Side-chain swaps in an antibody Fv modeled against a PilZ domain protein

An arginine on one strand of the target, flanked by nearby aspartates, lay within reach of both chains of the starting antibody Fv. The target was a PilZ domain-containing protein from Alphaproteobacteria. All structures were computed, so every effect on binding is a prediction rather than a measurement.

Target sequence: MSEDERSAQRHRTLKSGKIVFNDGRSTFDCVIRNLSDTGAKLTVTSAFGVPHRFVLAMTDGRRLDCELAWHSETEIGVRFI

Starting design: VH: DVQLQESGPSLVKPSQTLSLTCSVTGDSVRRGSWSWIRKFPGNRLEYMGYVSRSGSGFYNPSLKSRISITRDTSKNQYYLDLNSVTTEDTATYYCANDNLEYWGQGTLVTVSA VL: DIVLTQSPATLSVTPGNSVSLSCRASQSVSSSLHWYQQKSHESPRLLIKAASQSVSGIPSRFSGSGSGTDFTLSINSVETEDFGMYFCQQTELLLSTFGGGTKLEIK

In silico complex, binder last:
């Protein structure tokens, strides 16, 4: 069982994030999966329109500069820069 | 434990550049994003901006081109430069990490002729 | 910009009583809303992150609730060390903003 499932309540806000771009004017909601020191996997409604570089804003206030590494229709792999 | 400490002048004249240093211990400036916040007389807090993990600065639009936030990873420090100050820039300046969990002690900067 | 309106501006309370502080956002910030305490001559201290999540080292009498636009910080059984300023902060947008604060003072 993953560490995420050991919580008495899985807080979506801790696993939720926003892909932020266009000088902060545009966002896509995402779910953060497989977070590491160097990158993450994000689940989105649609990967189309996500820019090559963006900021991942986490609900706890962290902001991570990201570079798009790969994508499918609904998943995005990012590298932190 | 992460500790941050501001340093710099306490008095700056109008039209000059306000320059502050934040010294970080207990964490690497390279591995994080680092913020500046100020508190005006009357208890109003303003988020000024941050320098990102990649070294890019992100700034409050109200400060436009007057502000620069930079870092020196070899010294484990990051900096605030605020150009063309006026008396309205008188405030207590804080450095903090990106989610504002760790704050410096604050330094009062007075802008006065 | 997202404006955060805190109410009341000042709250007088006798130690031992419980209080609630309000923060209302001008647009939805989902759960990206954080609470800070600042006592005289001290730096702000993070109390609650992401609307309702506890922070290590903060007494359990502090709790947060809300989402979207309406948020509450609750202090159960106020102690004398709790007097000071309380601020909310949103991080929904890259440009973070703070509320105007609530001063908690002894009645």
């Amino acid at each position: 069982m993953s560490e995420d499932e050991r919580s008495a309540q899985r807080h979506r806000t801790l696993k939720s994030g926003k892909i932020v771009f266009n000088d902060g004017r545009s966002t896509f909601d995402c779910v953060i999966r497989n977070l590491s020191d160097t990158g993450a996997k994000l689940t989105v409604t649609s990967a189309f329109g996500v820019p090559h570089r963006f900021v991942l804003a986490m609900t706890d206030g962290r902001r991570l500069d990201c570079e798009l590494a790969w994508h499918s229709e609904t998943e995005i792999g990012v590298r932190f820069i | 434990d992460v500790q941050l400490q501001e340093s710099g002048p306490s008095l700056v004249k109008p039209s000059q550049t306000l320059s502050l240093t934040c010294s970080v211990t207990g964490d690497s400036v390279r591995r994080g994003s680092w913020s500046w916040i100020r508190k005006f007389p009357g208890n109003r807090l303003e988020y000024m901006g941050y320098v990102s993990r990649s070294g890019s600065g992100f700034y409050n639009p109200s400060l436009k081109s007057r502000i620069s936030i930079t870092r020196d990873t070899s010294k484990n420090q990051y900096y605030l430069d605020l150009n063309s100050v006026t008396t309205e820039d008188t405030a207590t300046y804080y450095c903090a990490n990106d989610n504002l969990e760790y704050w410096g002690q604050g330094t009062l900067v007075t802008v006065s002729a | 910009d997202i404006v955060l309106t805190q109410s009341p501006a000042t709250l007088s309370v006798t130690p031992g009583n419980s209080v609630s502080l309000s923060c209302r956002a001008s647009q939805s910030v989902s759960s990206s809303l954080h609470w800070y305490q600042q006592k005289s001559h001290e730096s702000p201290r993070l109390l609650i992150k992401a609307a309702s999540q506890s922070v290590s080292g903060i007494p359990s009498r502090f709790s947060g609730s809300g989402s979207g636009t309406d948020f509450t910080l609750s202090i159960n059984s106020v102690e004398t060390e709790d007097f000071g300023m309380y601020f909310c902060q949103q991080t929904e947008l890259l440009l973070s903003t703070f509320g105007g604060g609530t001063k908690l003072e002894i009645k």

Numbering runs sequentially along each chain, without an antibody scheme. Swaps were always in the binder, whose residues are marked VH or VL; unmarked residues belong to the target. Each trial was built on and compared with the baseline, the best design up to that point.

The first trial combined VH Tyr50Gln and Ser52Leu in CDR-H2, VH Asn99Val in CDR-H3 and VL Ser31Gln in CDR-L1. In that order, the old residues lay against Arg63, hydrogen-bonded to Asp65, rested on Gly61 and grazed Thr59. Swapped in together, they boosted predicted binding and became the baseline. VH Val99 spread across Asp60, Gly61 and Arg62, and VL Thr91 gained a backbone hydrogen bond to Arg63, while the other new side chains made only faint contact. Better coverage of that turn may have outweighed the lost bond to Asp65.

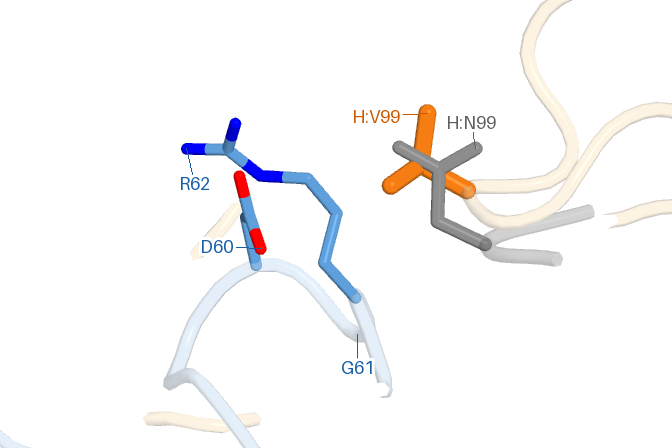
VH Asn99Val beside Asp60, Gly61 and Arg62, with the old side chain gray, the new one orange and target residues blue. Only one of the repeated predictions is pictured each time, with dashes for its possible hydrogen bonds; the description keeps to bonds found in a majority of the models.

The second trial made VH Ser33Asp, Phe58Leu and Val99Asn, with VL Leu93Met. VH Ser33 had skimmed Arg63, VH Phe58 had no stable contact, VH Val99 covered the turn, and the VL Leu93 backbone bonded to Arg63. Grafting these onto the baseline greatly loosened its predicted grip. No reliable placement emerged, leaving the cause unresolved.

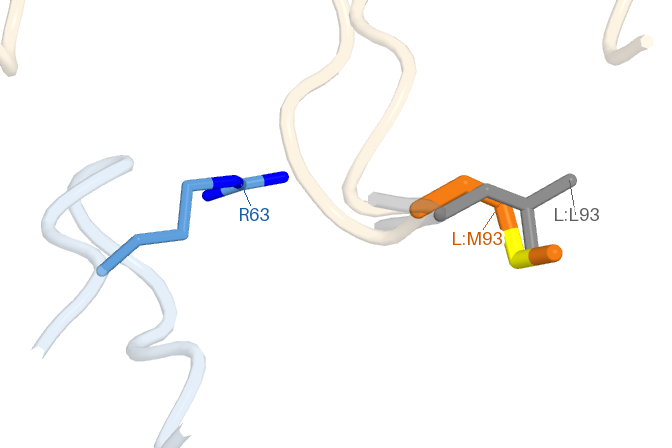
VL Leu93Met near Arg63, with the variant laid onto the earlier design's pose.

The third trial concerned VH Gln50Tyr and VL Ser32Glu, Thr91Gly and Leu93Met. VH Gln50 and VL Ser32 had brushed Arg63 and Thr59, respectively; VL Thr91 sat against Gly61 and, like VL Leu93, bonded to Arg63 through its backbone. The set hurt predicted binding badly, and the complex could not be modeled with confidence. Removing the threonine side chain or adding an acid near Asp60 could have contributed.

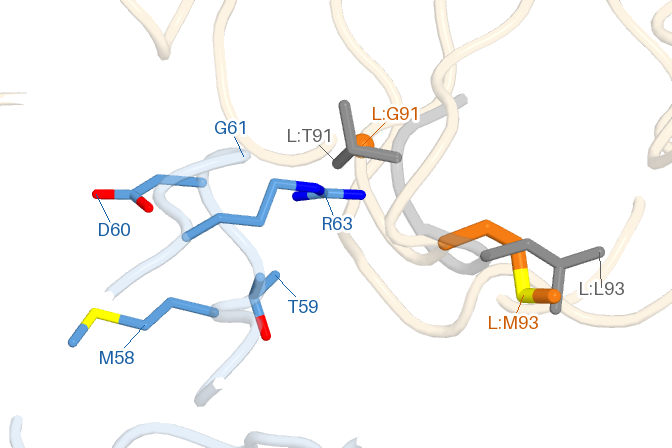
VL Leu93Met and Thr91Gly near Met58 to Gly61 and Arg63, with the variant laid onto the earlier design's pose.

In the fourth trial, VH Leu52Asn and Asp98Ser replaced residues in light contact, the former with Arg63 and Asp65, the latter with Gly61 and Arg62. The computed call was far worse, with no dependable pose. Such faint contacts did not explain so large a loss.

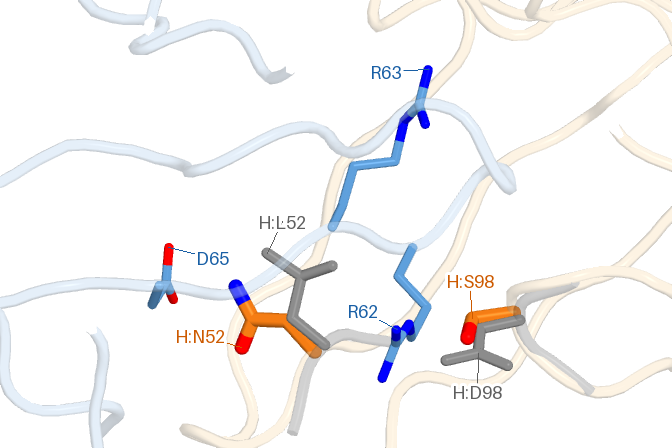
VH Leu52Asn and Asp98Ser near Arg62, Arg63 and Asp65, with the variant laid onto the earlier design's pose.

The fifth trial tested VH Arg53His, Ser56Asn, Asp98Ser and Val99Thr. VH Arg53 had bonded to the Asp37 backbone and leaned on Leu64, VH Ser56 had grazed Asp65, and the CDR-H3 pair faced the Gly61 turn. The variant was predicted to be a poorer binder than the baseline, and its placement was uncertain. Histidine may have been too short to reach Asp37.

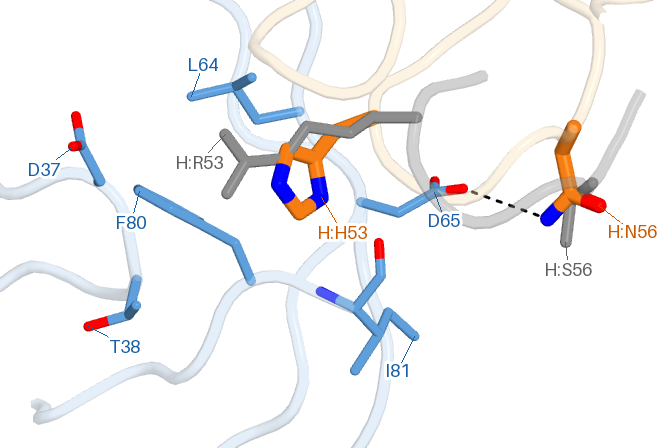
VH Arg53His and Ser56Asn near Asp37, Leu64, Asp65 and Ile81.

The sixth trial paired VL Ser32Ala, at the fringe of Thr59, with VL Glu92Asp, where the CDR-L3 glutamate lay along Lys18 in a salt bridge. Introduced into the binder, the pair improved predicted binding and was carried forward. VL Ala32 settled against Thr59, and the shorter acid kept the salt bridge. VL His34 gained a bond to the Thr59 backbone and VH Gln50 closed on Arg63, although VH Val99 withdrew from Arg62. A small nonpolar side chain plausibly suited the methyl group of Thr59.

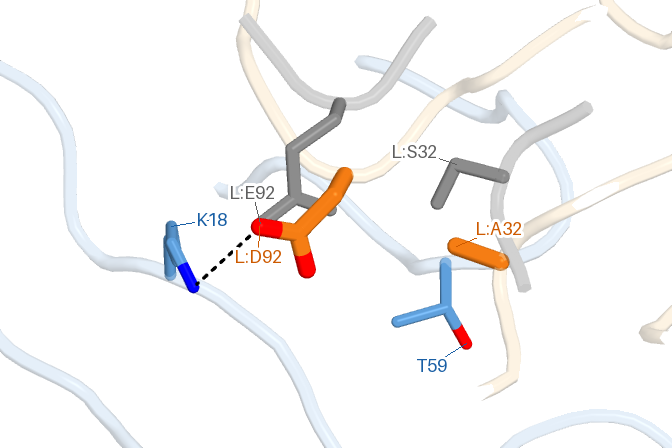
VL Glu92Asp and Ser32Ala beside Lys18 and Thr59.

The seventh trial made VH Ser54Val and VL Ala32Leu, Asp92Ser and Leu94Tyr. VH Ser54 had bonded to Asp65 and touched Ile81, VL Ala32 met Thr59, VL Asp92 paired with Lys18, and VL Leu94 contacted Val20 and Arg63. These swaps severely impaired predicted binding, and no credible pose remained. They removed a hydroxyl and a charge while adding bulk, any of which might have mattered.

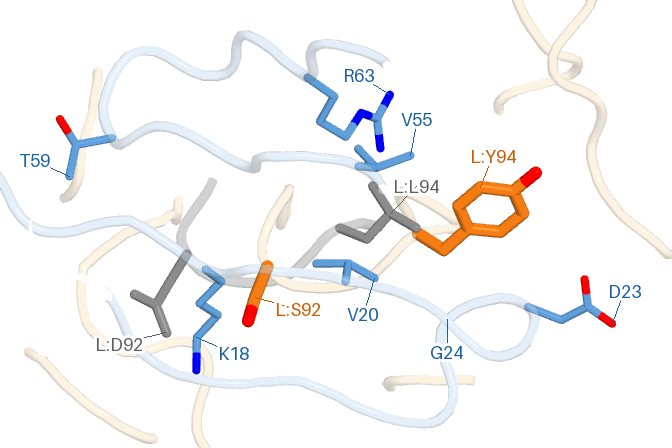
VL Leu94Tyr and Asp92Ser near Lys18, Val20, Thr59 and Arg63.

In the eighth trial, VH Ser54Gly altered the same partner of Asp65, and VH Asp98Asn a residue skimming Gly61 and Arg62. Grafting them onto the baseline sharply weakened its modeled hold, leaving the pose undetermined. Like valine, glycine offered no hydroxyl to Asp65, though the lost negative charge near Arg62 was another possible cause.

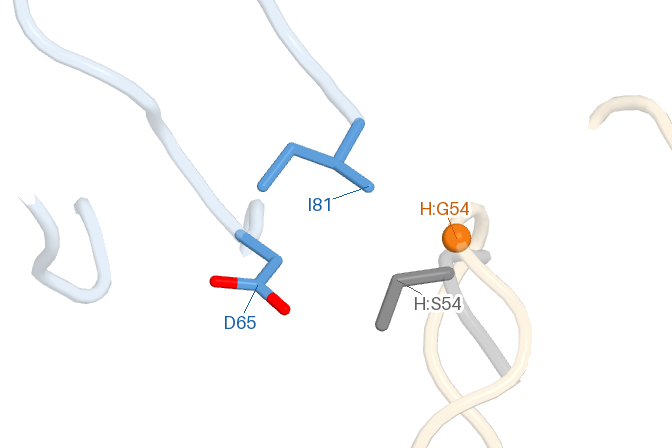
VH Ser54Gly beside Asp65 and Ile81.

The ninth trial took up VL Asp92Glu and Leu93Met, whose old residues made the Lys18 salt bridge and a backbone bond to Arg63. The pair hurt predicted binding. Both interactions survived, VL Glu92 again lay along Lys18, and VH Val99 regained Arg62, so the contacts did not account for the decline.

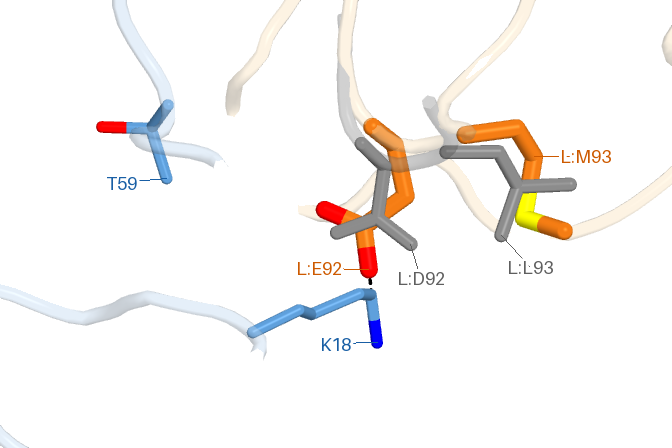
VL Asp92Glu and Leu93Met near Lys18 and Thr59.

The tenth trial combined VL Ala32Asp and Thr91Ser. The alanine had rested on Thr59, while the threonine touched Gly61 and bonded to both the Thr59 backbone and Arg63. The predicted verdict was much worse, without a trustworthy pose. An acid may have been unwelcome near Asp60, and serine lacked the methyl group that could help seat the turn.

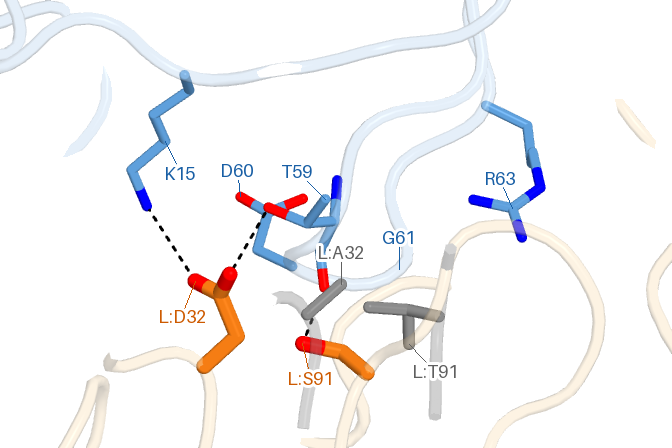
VL Thr91Ser and Ala32Asp near Thr59, Asp60, Gly61 and Arg63.

The eleventh trial made VL Leu93Gly and Leu94Val. Both leucines had bonded to Arg63 through their backbones, and the second also lay against Val20 and Arg63. This variant was predicted to bind better and became the baseline. Both backbone bonds persisted, and VL Val94 still met Val20. VH Phe58 now pressed against Arg63, VH Asp98 met Arg62, and VH Gln50 bonded to the Gly61 backbone, while VL His34 lost its hold on Thr59 and Asp60 and VL Thr91 its bond to Arg63. Trimming CDR-L3 may have let VH approach more closely.

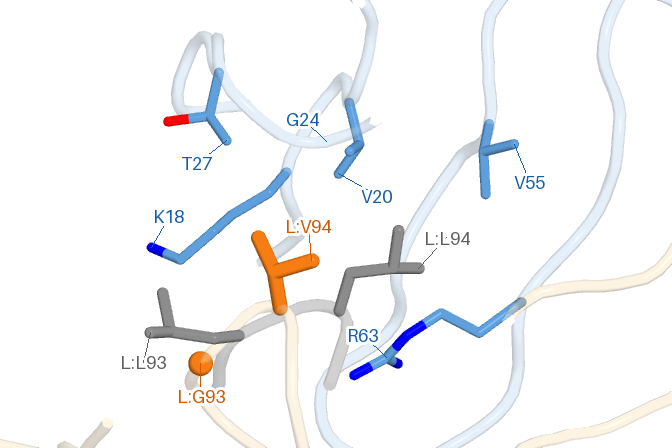
VL Leu94Val and Leu93Gly near Lys18, Val20, Val55 and Arg63.

The twelfth trial joined VH Val99Asn, at a contact with Asp60, to VL Thr91Lys, where threonine bonded to the Thr59 backbone and touched Asp60 and Gly61. Introduced together, they were a major setback for predicted binding. VH Asn99 scarcely reached Asp60. VL Lys91 bonded to the Gly61 backbone, which VH Gln50 released, and brought its positive charge close to Arg63, probably causing repulsion.

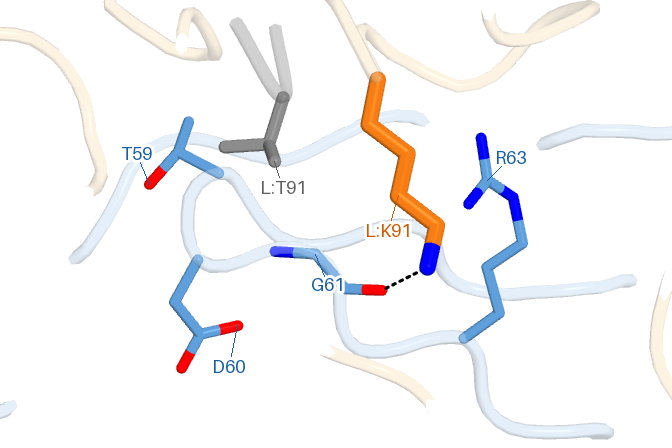
VL Thr91Lys beside Thr59, Asp60, Gly61 and Arg63.

The thirteenth trial made VH Asp98Tyr and Val99Lys, replacing residues that lay against Arg62 and Asp60, respectively. Swapped into the baseline, they strengthened predicted binding and were retained. VH Tyr98 covered Asp60, Gly61 and Arg62 and hydrogen-bonded to Arg62, whereas VH Lys99 only grazed Asp60. VH Gln50 also bonded to the Arg63 backbone, and VH Leu52 reached Leu64. A flat ring plausibly suited a turn left open by glycine, although the tyrosine was not tested alone.

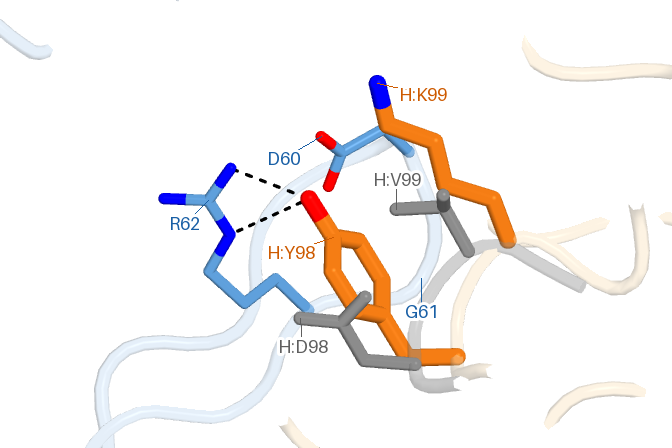
VH Asp98Tyr and Val99Lys beside Asp60, Gly61 and Arg62.

In the fourteenth trial, VH Ser54Gln and Ser56Ala replaced serines that by then both hydrogen-bonded to Asp65. Grafting them in greatly loosened the predicted grip. VH Gln54 bonded to the Ile81 backbone instead, and VH Ala56 kept only a glancing contact with Asp65. Leaving that carboxylate without its hydroxyl partners was the likely cost.

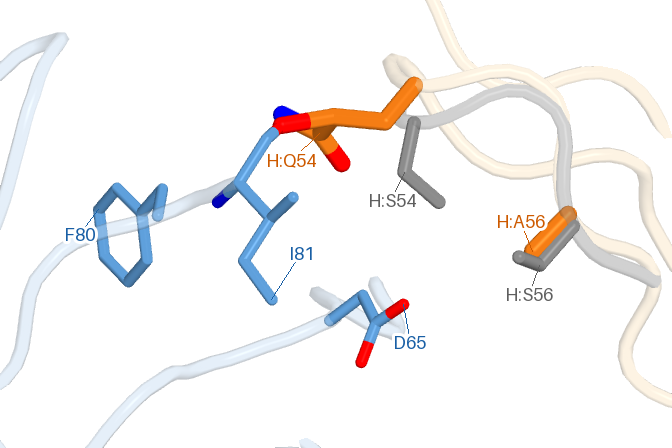
VH Ser54Gln and Ser56Ala near Asp65, Phe80 and Ile81.

The fifteenth trial involved VH Ser33Gln and VL Asp92Gln, Gly93Ala and Val94Leu. VH Ser33 had brushed Arg63, and VL Asp92 now only skimmed Lys18 and Thr59; VL Gly93 and Val94 made backbone bonds to Arg63, the valine also touching Val20. The set hurt predicted binding considerably. VH Gln33 reached Arg62 and VL Leu94 kept the valine's contacts, but VL Ala93 lost its bond and VL Ala32 left Thr59. Because leucine and methionine had earlier made that bond, a shift of the whole loop seemed likelier than simple crowding by alanine.

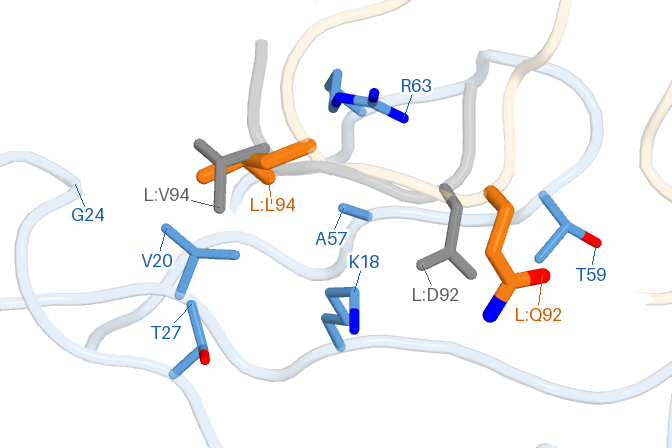
VL Val94Leu and Asp92Gln near Lys18, Val20, Thr59 and Arg63.

The sixteenth trial made VH Arg53Trp, where arginine bonded to the Asp37 backbone, and VH Tyr98Arg, where tyrosine covered the turn and bonded to Arg62. The computed call was far worse, and no convincing pose was found. Tryptophan may have fitted poorly by Asp37, and the new arginine may have been repelled by Arg62.

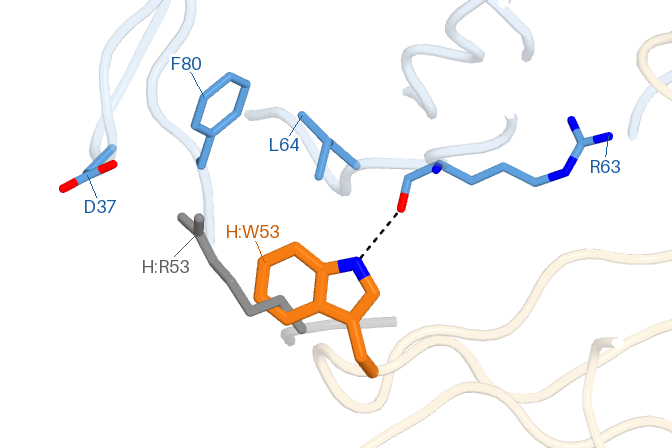
VH Arg53Trp near Asp37, Arg63, Leu64 and Phe80.

The best design came from the thirteenth trial and was predicted to bind far better than the start, with a confidently modeled interface. Relative to the start, it carried VH Tyr50Gln, Ser52Leu, Asp98Tyr and Asn99Lys, and VL Ser31Gln, Ser32Ala, Glu92Asp, Leu93Gly and Leu94Val.

Final design: VH: DVQLQESGPSLVKPSQTLSLTCSVTGDSVRRGSWSWIRKFPGNRLEYMGQVLRSGSGFYNPSLKSRISITRDTSKNQYYLDLNSVTTEDTATYYCANYKLEYWGQGTLVTVSA VL: DIVLTQSPATLSVTPGNSVSLSCRASQSVSQALHWYQQKSHESPRLLIKAASQSVSGIPSRFSGSGSGTDFTLSINSVETEDFGMYFCQQTDGVLSTFGGGTKLEIK

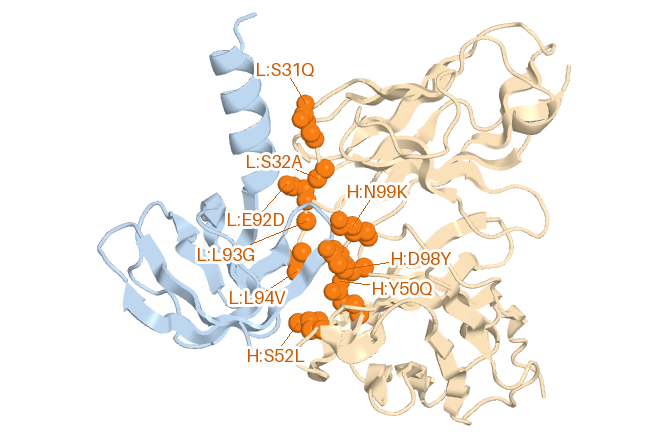
The whole final complex, with the target pale blue, the binder pale orange and side chains that differ from the start as orange spheres.

Because swaps always came in groups, the preferences at single positions remained inferences. Around Arg63, the predictions favored backbone hydrogen bonds from a compact VL Gly93 and Val94, with the valine against Val20, together with a glutamine at VH 50 to bond to the target backbone and nonpolar cover from VH Leu52 and Phe58. Along Thr59 to Arg62, they favored a small nonpolar residue at VL 32, threonine at VL 91 and tyrosine at VH 98. Asp65 was best served by short hydroxyl side chains at VH 54 and 56, and the Asp37 backbone by a long donor such as VH Arg53. The predictions argued against positive charge at VL 91 or VH 98, next to the target's arginines, against acids or bulk at VL 32, against methionine at VL 93, and against giving up the serines that held Asp65.